The starting design was a nanobody that sat against an ABC transporter ATP-binding protein, touching it with all three CDR loops and one framework residue.

Target sequence: MLAIEDLHLRRGAGADAYEVELPALRLRAGEVVAVVGDSGCGKSTLLEGVGLLLTPQRLGSYRLGDCASVGQWALRGDDRALAGLRARQLGFVLQSGGLLPYLSAFENLVLPRRLAGLALRDAHLDYAIEALNLGGLLHKMPAALSIGERQRVACVRAMAHGPQLLLADEPTSALDPDNARRLFGLFLELARRREMACLVVSHDRALVREFGLPELAARLGPRKSVFTLAGAAP

Starting nanobody: QVQLVESGGGLVQPGGSLRLSCAASGFTISDDETTWVRQAPGKGPEWIAVISFDGKTKRTDSTKGRFTISRDNAKNTLYLQMTSLKPEDTALYYCAKADLNWAYKYYRGPGTQVTVSS

Computed backbone of the complex, before any changes:
């Protein structure tokens, strides 16, 4: 379970700074919420803050599973503690896929497990490889993969080490509509199967509504966005 | 702040050798994977060699073993030893750091030019 209160993020400095606020967010295991809003409203900044990559300006609390110390680490910039938490408990999908070009598809897939000191394969990873039809791709280098194939590998990599929280930044935006819908559905199904909480940034509101996802939407102010669930007041 | 600064490039005759250096700051080079990448005019980036956090190295087949990556942890510096240089090795060479914790985002330096010609 993820629970965040009063998260305040700032990008830039002085009069040009842009602020992003998340008054509250609670995700249960297996719960998926979509982050929506116009380009430039701070969706990626929010994801970085939730992902502990951006030091908050203010934070009331941050709890992930049984760990209540995360908020203190984030406010102090305790990079070692945060890196350990991210390596074990967070999975991330970049819009660009982000495969390491010197690793095969398989070596990319298992990288989070190798870094966490886990056995490289388990039944859950094997299931995900099968579900996303990656078996024939495992020995290929990223340069030999299509954009869609790279995104499928990146999606499986993000969940390979069994994190509690998945953070996906436009995971299907580079794909044609049919492939985007298929990958989006499989990604969410795999996350729910392992009871991973998931926060997905998407500009494709039709896709988000097709999958019935609650929407965390930006309310815009002067150089500020406040993200709240649909129908909730900030 | 992560910063990478390359040096050691220049003009060299075919068959010659160069050693490129990459001074790293803002992170400890032995805690991450670091790599050399080159980009020839009008071409996309091509990775050359990588050294992982455990010290193991891997290199691209295209250089046929002529380039060797290494590092000096005390100086926080990455190296690329290039031998038997050929005109097709002419490129901008830069080092990069991968964020292996998550995101897999590269940080790169501005690069150093290597030109191989008679």
């Amino acid at each position: 379970m993820l629970a965040i209160e009063d998260l305040h993020l700032r990008r830039g400095a002085g009069a040009d700074a842009y602020e992003v606020e998340l008054p509250a967010l609670r995700l249960r295991a297996g719960e998926v919420v979509a982050v929506v809003g116009d380009s430039g409203c701070g969706k990626s900044t929010l994801l970085e803050g939730v992902g502990l990559l951006l030091t908050p300006q203010r934070l009331g609390s941050y709890r992930l599973g049984d760990c209540a110390s995360v908020g203190q680490w984030a406010l102090r910039g305790d990079d070692r503690a945060l890196a350990g938490l991210r390596a074990r408990q967070l999975g991330f999908v970049l819009q660009s896929g982000g495969l390491l070009p010197y690793l095969s598809a398989f070596e990319n897939l298992v990288l989070p497990r190798r870094l966490a000191g886990l056995a490289l394969r388990d039944a859950h990873l094997d299931y995900a490889i099968e579900a996303l039809n990656l078996g024939g791709l495992l020995h290929k280098m990223p340069a030999a993969l299509s954009i869609g194939e790279r995104q499928r590998v990146a999606c499986v990599r993000a969940m390979a080490h069994g994190p509690q929280l998945l953070l996906a930044d436009e995971p299907t935006s580079a794909l044609d509509p049919d492939n985007a819908r298929r990958l989006f559905g499989l990604f969410l199904e795999l996350a729910r199967r392992r009871e991973m909480a998931c926060l997905v940034v998407s500009h494709d509101r039709a896709l988000v509504r097709e999958f019935g996802l609650p929407e965390l939407a930006a309310r815009l102010g002067p150089r500020k966005s406040v993200f709240t669930l649909a129908g909730a007041a900030p | 702040q992560v910063q990478l600064v390359e040096s050691g490039g220049g003009l060299v005759q075919p068959g010659g050798s160069l050693r490129l250096s990459c001074a790293a700051s803002g992170f400890t080079i032995s805690d991450d994977e670091t790599t050399w990448v080159r980009q020839a005019p009008g071409k996309g980036p091509e990775w050359i060699a990588v050294i992982s956090f455990d010290g193991k190295t891997k290199r691209t087949d295209s250089t046929k073993g002529r380039f060797t990556i290494s590092r000096d942890n005390a100086k926080n510096t990455l190296y690329l030893q290039m031998t038997s240089l050929k005109p097709e090795d002419t490129a901008l060479y830069y080092c990069a750091k991968a964020d292996l914790n998550w995101a897999y985002k590269y940080y790169r330096g501005p690069g150093t030019q290597v030109t191989v010609s008679s």

Numbering is sequential along each chain and follows no antibody scheme. Nothing here was measured: the structures were predicted, and every binding outcome was inferred from them.

The binder's E33, W47, V50 and K58 surrounded target Y102, with E33 and K58 also forming salt bridges to target R114 and E107, respectively. CDR3 residues 100 to 104 lay on a largely hydrophobic surface that included target L53, A83, F92, L111 and L115.

## Variant 1: E33->F

In CDR1, E33 had hydrogen-bonded to target Y102 and paired with R114. Phenylalanine made a far better predicted binder and was carried forward. Its ring nestled among target L100, Y102, L103 and L111, while the binder's D54 took over the salt bridge. This greasy patch probably suited a ring better than a charge, which is costly to bury.

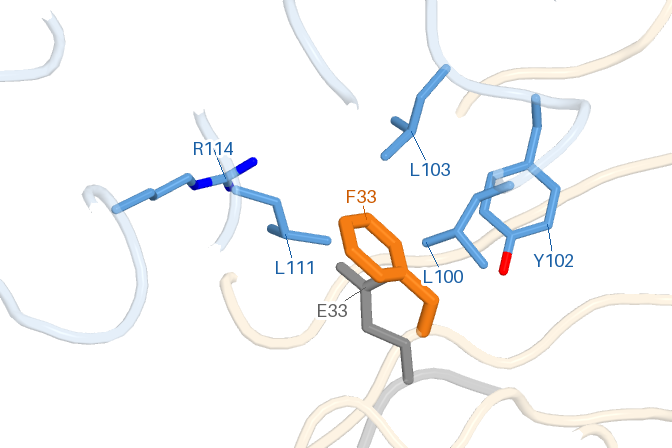
E33->F beside target L100, Y102, L103, L111 and R114, with the old side chain gray, the new one orange and target residues blue. Each close-up shows one of several predicted models, with close polar atoms joined by dashes; the text follows the consensus of the predictions, so the two can differ.

## Variant 2: F33->V

Valine replaced the ring lying against target Y102 and the three leucines. The modelled interaction became much weaker, so F33 stayed. V33 only grazed target Y102, L103 and L111, suggesting that the site needed reach as well as hydrophobicity.

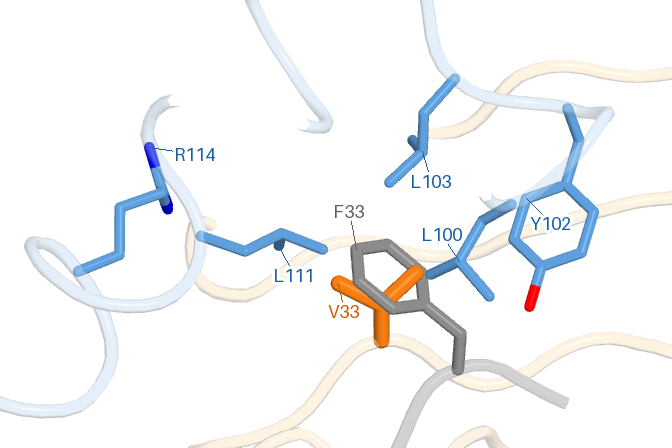
F33->V with target L100, Y102, L103, L111 and R114.

## Variant 3: A98->G

A98, in CDR3, had lightly brushed target L100 and Y102. Removing its methyl group gave a far poorer predicted binder. Glycine held no steady contact, and the pose shifted, costing CDR3 contacts with target A83, F92 and R157. Alanine may have helped hold the loop's shape.

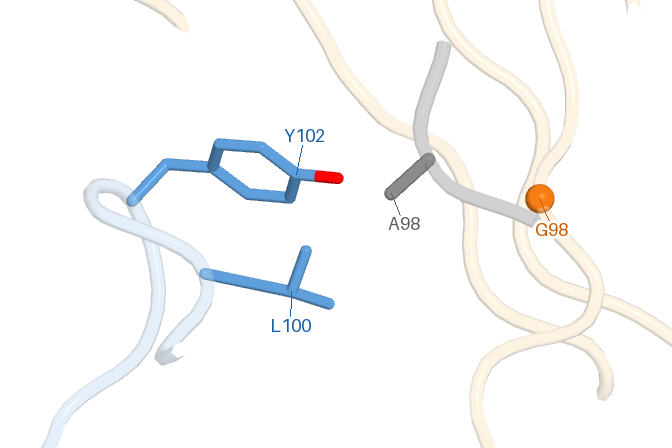
A98->G near target L100 and Y102.

## Variant 4: V50->L + F53->Y

In CDR2, V50 had rested on target Y102, and F53 on target R114 and L115. Predicted binding weakened sharply. In a shifted pose, L50 left target Y102, Y53 reached target R80 and G84, and F33 lost much of its packing. Crowding may have displaced the binder, though neither edit was isolated.

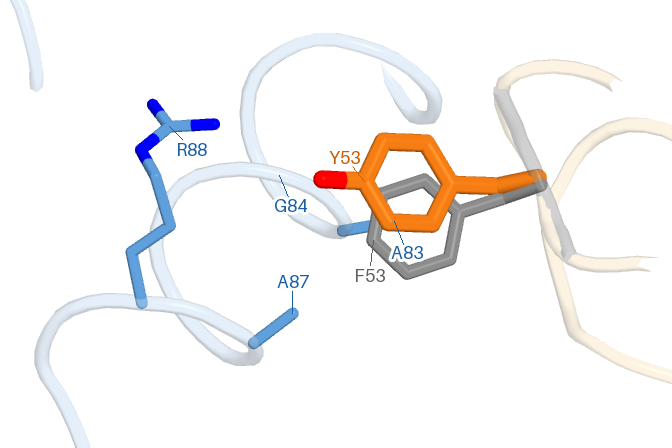
F53->Y near target A83, G84, A87 and R88, with the old binder laid onto the new pose.

## Variant 5: V50->F + N101->F

V50 had touched target Y102, while N101 in CDR3 had hydrogen-bonded to target R86 and the backbone of A83. The pair made a much poorer predicted binder. F50 met target Y102 and L103, and F101 traded the hydrogen bonds for contact with target A87 and L115. Either added bulk or lost polar bonds could have been responsible.

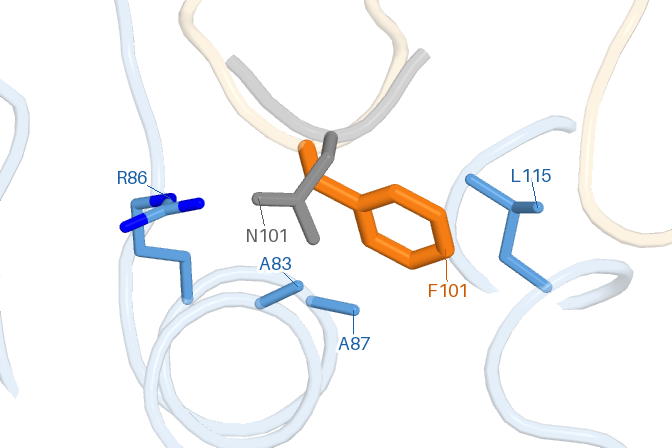
N101->F with target A83, R86, A87 and L115.

## Variant 6: N101->Y

This edit changed only the asparagine bonded to target A83 and R86. Predicted binding stayed about level, and the edit was not kept. Y101 lay against target A83 and A87, its backbone bonding to R86. Since a ring was tolerated here, V50->F became the likelier suspect in the previous variant.

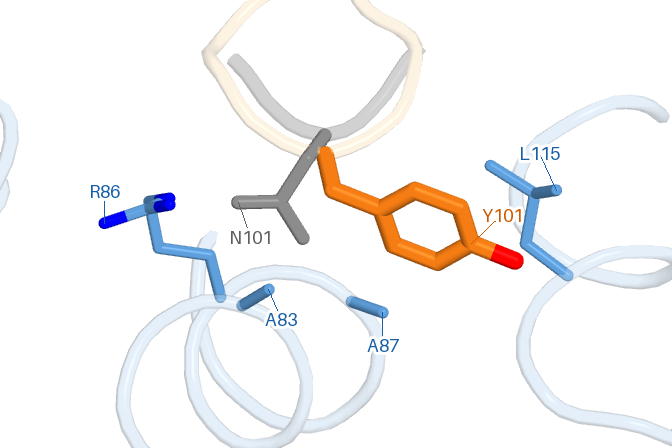
N101->Y with target A83, R86, A87 and L115.

## Variant 7: S52->D + N101->R

S52 had no steady target partner, whereas N101 bonded to target A83 and R86. The modelled interaction grew stronger, and both edits joined F33 in the best design so far. D52 formed a salt bridge with target R114, while R101 touched target A83 and bonded to R86 through its own backbone. Charge pairing may have helped, but the credit could not be divided.

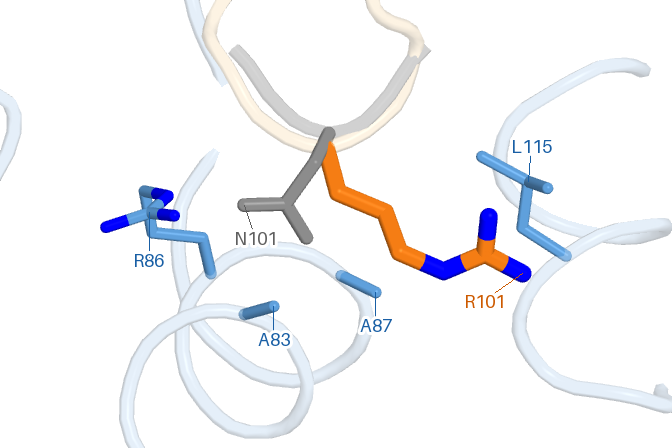
N101->R with target A83, R86, A87 and L115.

## Variant 8: F53->E

F53 had leaned on target R114 and L115. Glutamate made little difference to predicted binding and was not adopted. E53 paired with target R114 as the binder's D54 let go, so one salt bridge apparently just replaced another.

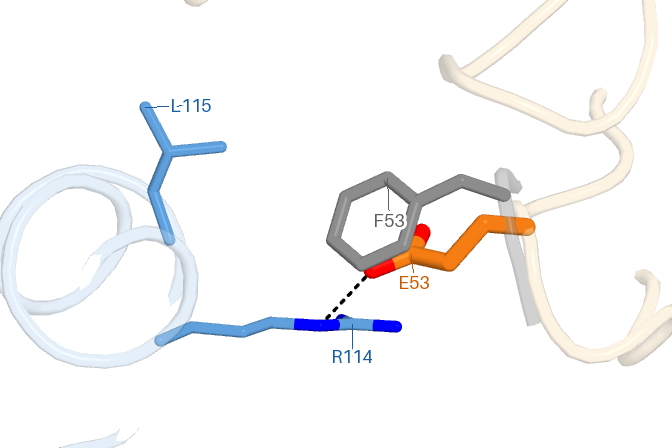
F53->E beside target R114 and L115.

## Variant 9: L100->P + Y104->K

The binder's L100 had contacted target L111 and L115, while Y104 had touched target L94 and hydrogen-bonded to R157. This was a far poorer predicted binder. P100 kept both leucine contacts, but the pose moved, with K104 reaching target S44 and D169 and neighbouring CDR3 hydrogen bonds breaking. Proline's rigidity or lysine's charge may have redirected the loop.

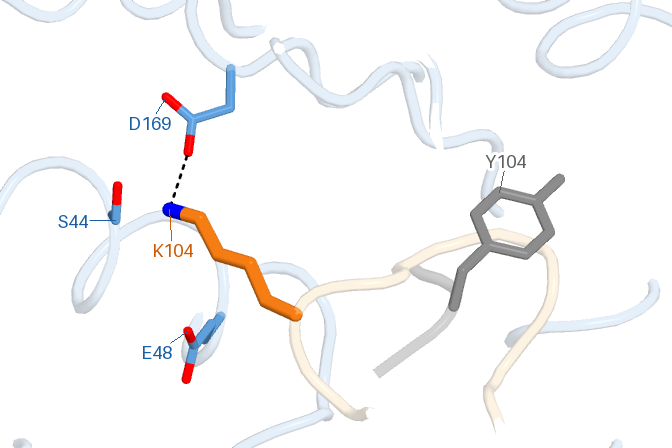
Y104->K near target S44, E48 and D169, with the old binder laid onto the new pose.

## Variant 10: T35->M

T35, in CDR1, had sat against target Y102. With methionine, the modelled interaction got weaker. M35 touched the same tyrosine, so the contacts did not explain the loss.

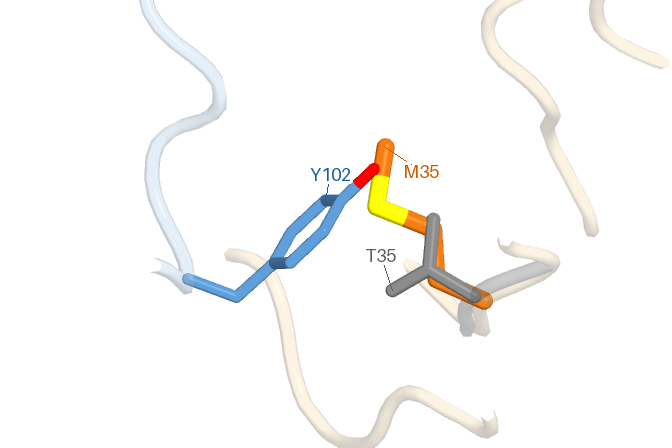
T35->M beside target Y102.

## Variant 11: F53->G

Glycine removed the side chain covering target R114 and L115. The result was a comparable predicted binder, and F53 was retained. G53 made no lasting contact, the binder's D52 and D54 lost their salt bridges, and R101 picked up target L115. Neither the ring nor those bridges seemed essential.

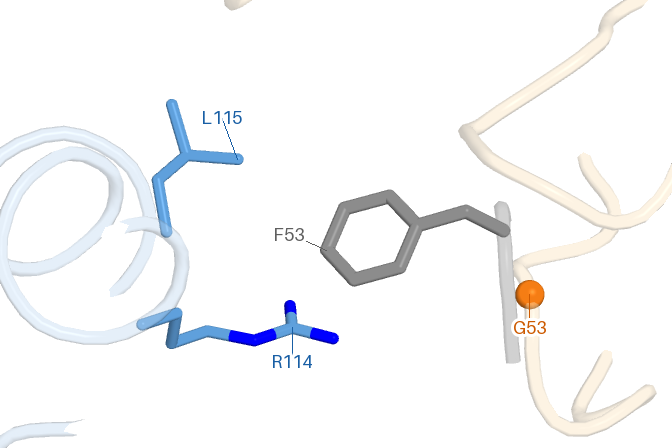
F53->G beside target R114 and L115.

## Variant 12: D52->W

D52 had paired with target R114. Predicted binding fell steeply with tryptophan. W52 pressed against target L103, L111 and R114, but the binder's F33, W47 and F53 lost contacts with target L103, P101 and R114, respectively. The large ring probably disturbed its neighbours.

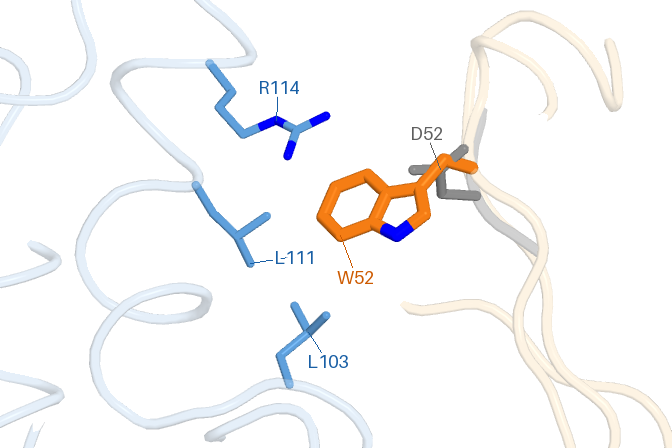
D52->W with target L103, L111 and R114.

## Variant 13: F53->Y + Y104->N

F53 had lain on target R114 and L115, and Y104 on target L94 and R157. Together the edits gave a much poorer predicted binder. Y53 hydrogen-bonded to target R114 and N104 to target S96, but CDR3 lost its bonds to target R157, R86 and the L53 backbone. Losing the ring at 104 may have unsettled the loop, although that edit was not isolated.

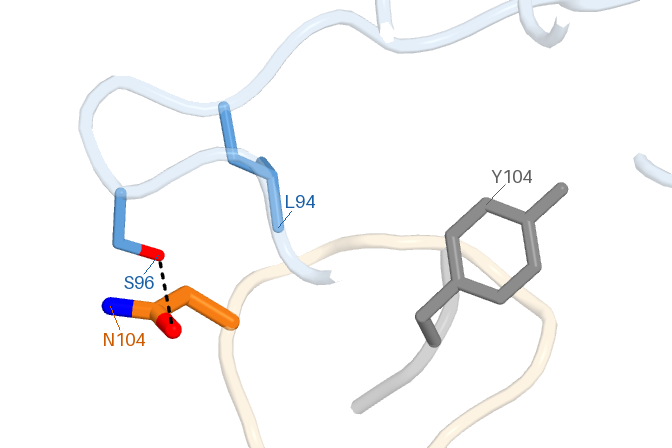
Y104->N near target L94 and S96, with the old binder laid onto the new pose.

## Variant 14: D52->N + F53->Y

Both old residues had engaged target R114, one by charge and one by packing. The modelled interaction became far weaker. N52 found no stable partner, Y53 only skimmed target R114, and D54 lost its bridge. Lost bridges alone seemed an insufficient reason, given variant 11. F53->Y was a suspect, having appeared in three large losses, though never alone.

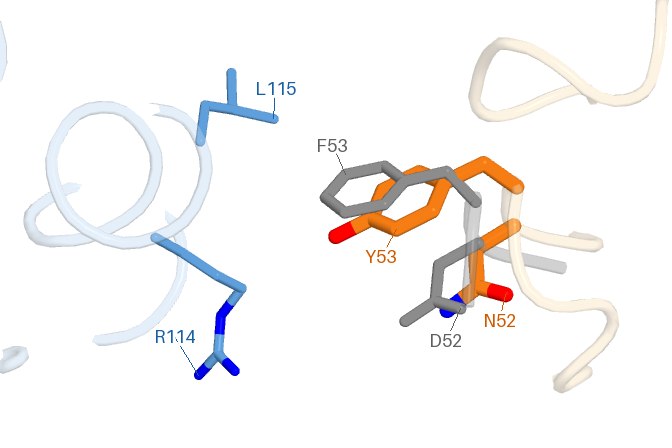
D52->N + F53->Y beside target R114 and L115.

## Variant 15: K58->R

K58 had paired with target E107 and hydrogen-bonded to the backbone of target Y102. Predicted binding was essentially unchanged, so lysine stayed. Arginine reproduced both contacts, suggesting that either long, positive side chain would serve.

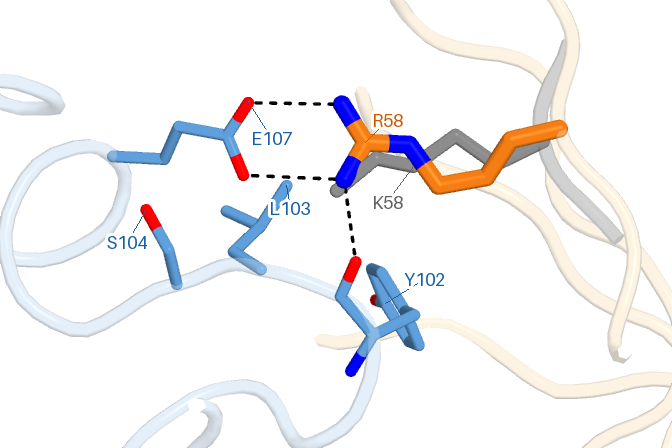
K58->R with target Y102, L103, S104 and E107.

## Variant 16: W102->R

The binder's W102 had rested on target L53 and R86 and hydrogen-bonded to the L53 backbone. Arginine made a better predicted binder, which became the best design so far. R102 kept both interactions with target L53 and added a salt bridge to target D79, which probably outweighed repulsion from nearby target R86.

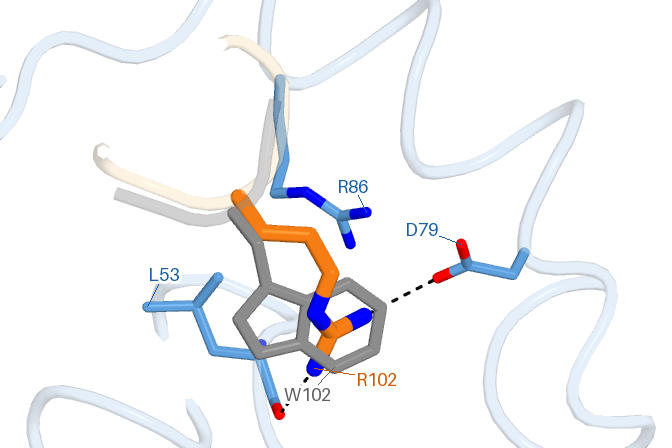
W102->R with target L53, D79 and R86.

## Variant 17: L100->I + R101->L

The binder's L100 had touched target L111 and L115, and R101 target A83 and R86. The modelled interaction weakened. Those contacts all survived, L101 added target A87, and Y104 gained a hydrogen bond to target R157, leaving no evident reason for the decline.

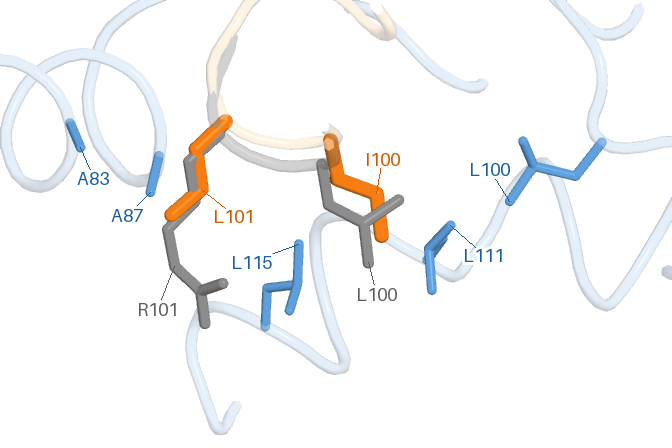
L100->I + R101->L with target A83, A87, L100, L111 and L115.

## The final design and what the target wants

Variant 16 was the best overall. Carrying E33->F + S52->D + N101->R + W102->R, it was a far better predicted binder than the start, with a confidently modelled interface.

Final nanobody: QVQLVESGGGLVQPGGSLRLSCAASGFTISDDFTTWVRQAPGKGPEWIAVIDFDGKTKRTDSTKGRFTISRDNAKNTLYLQMTSLKPEDTALYYCAKADLRRAYKYYRGPGTQVTVSS

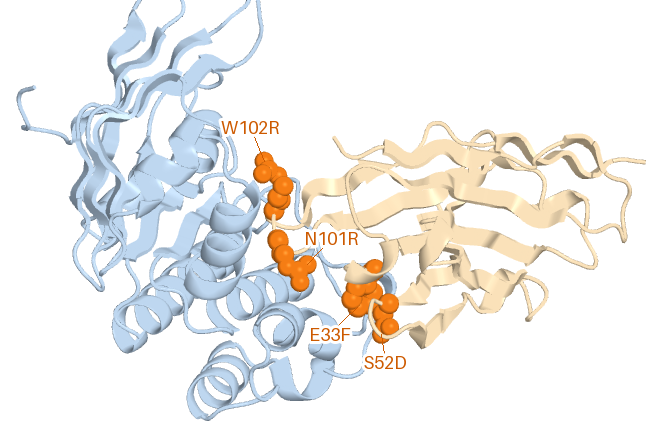
The final complex, with the target pale blue, the binder pale orange and side chains that differ from the start as orange spheres.

The predictions favored a large hydrophobic ring at binder position 33, against target Y102, L103 and L111. Around that tyrosine, they supported keeping the binder's W47 and compact T35 and V50, plus a positive side chain at 58 facing target E107. Near target R114, they favored aspartate at 52, introduced together with R101, while position 53 accepted phenylalanine, glutamate or glycine.

In CDR3, the favored arrangement had alanine at 98, leucine at 100 against target L111 and L115, arginine at 102 reaching target D79, and A103 and Y104 covering target F92 and R157. The predictions argued against glutamate or valine at 33, methionine at 35, tryptophan at 52 and glycine at 98. Larger residues at 50, tyrosine at 53, proline at 100 and replacements for Y104 also looked risky, though that evidence came only from paired edits.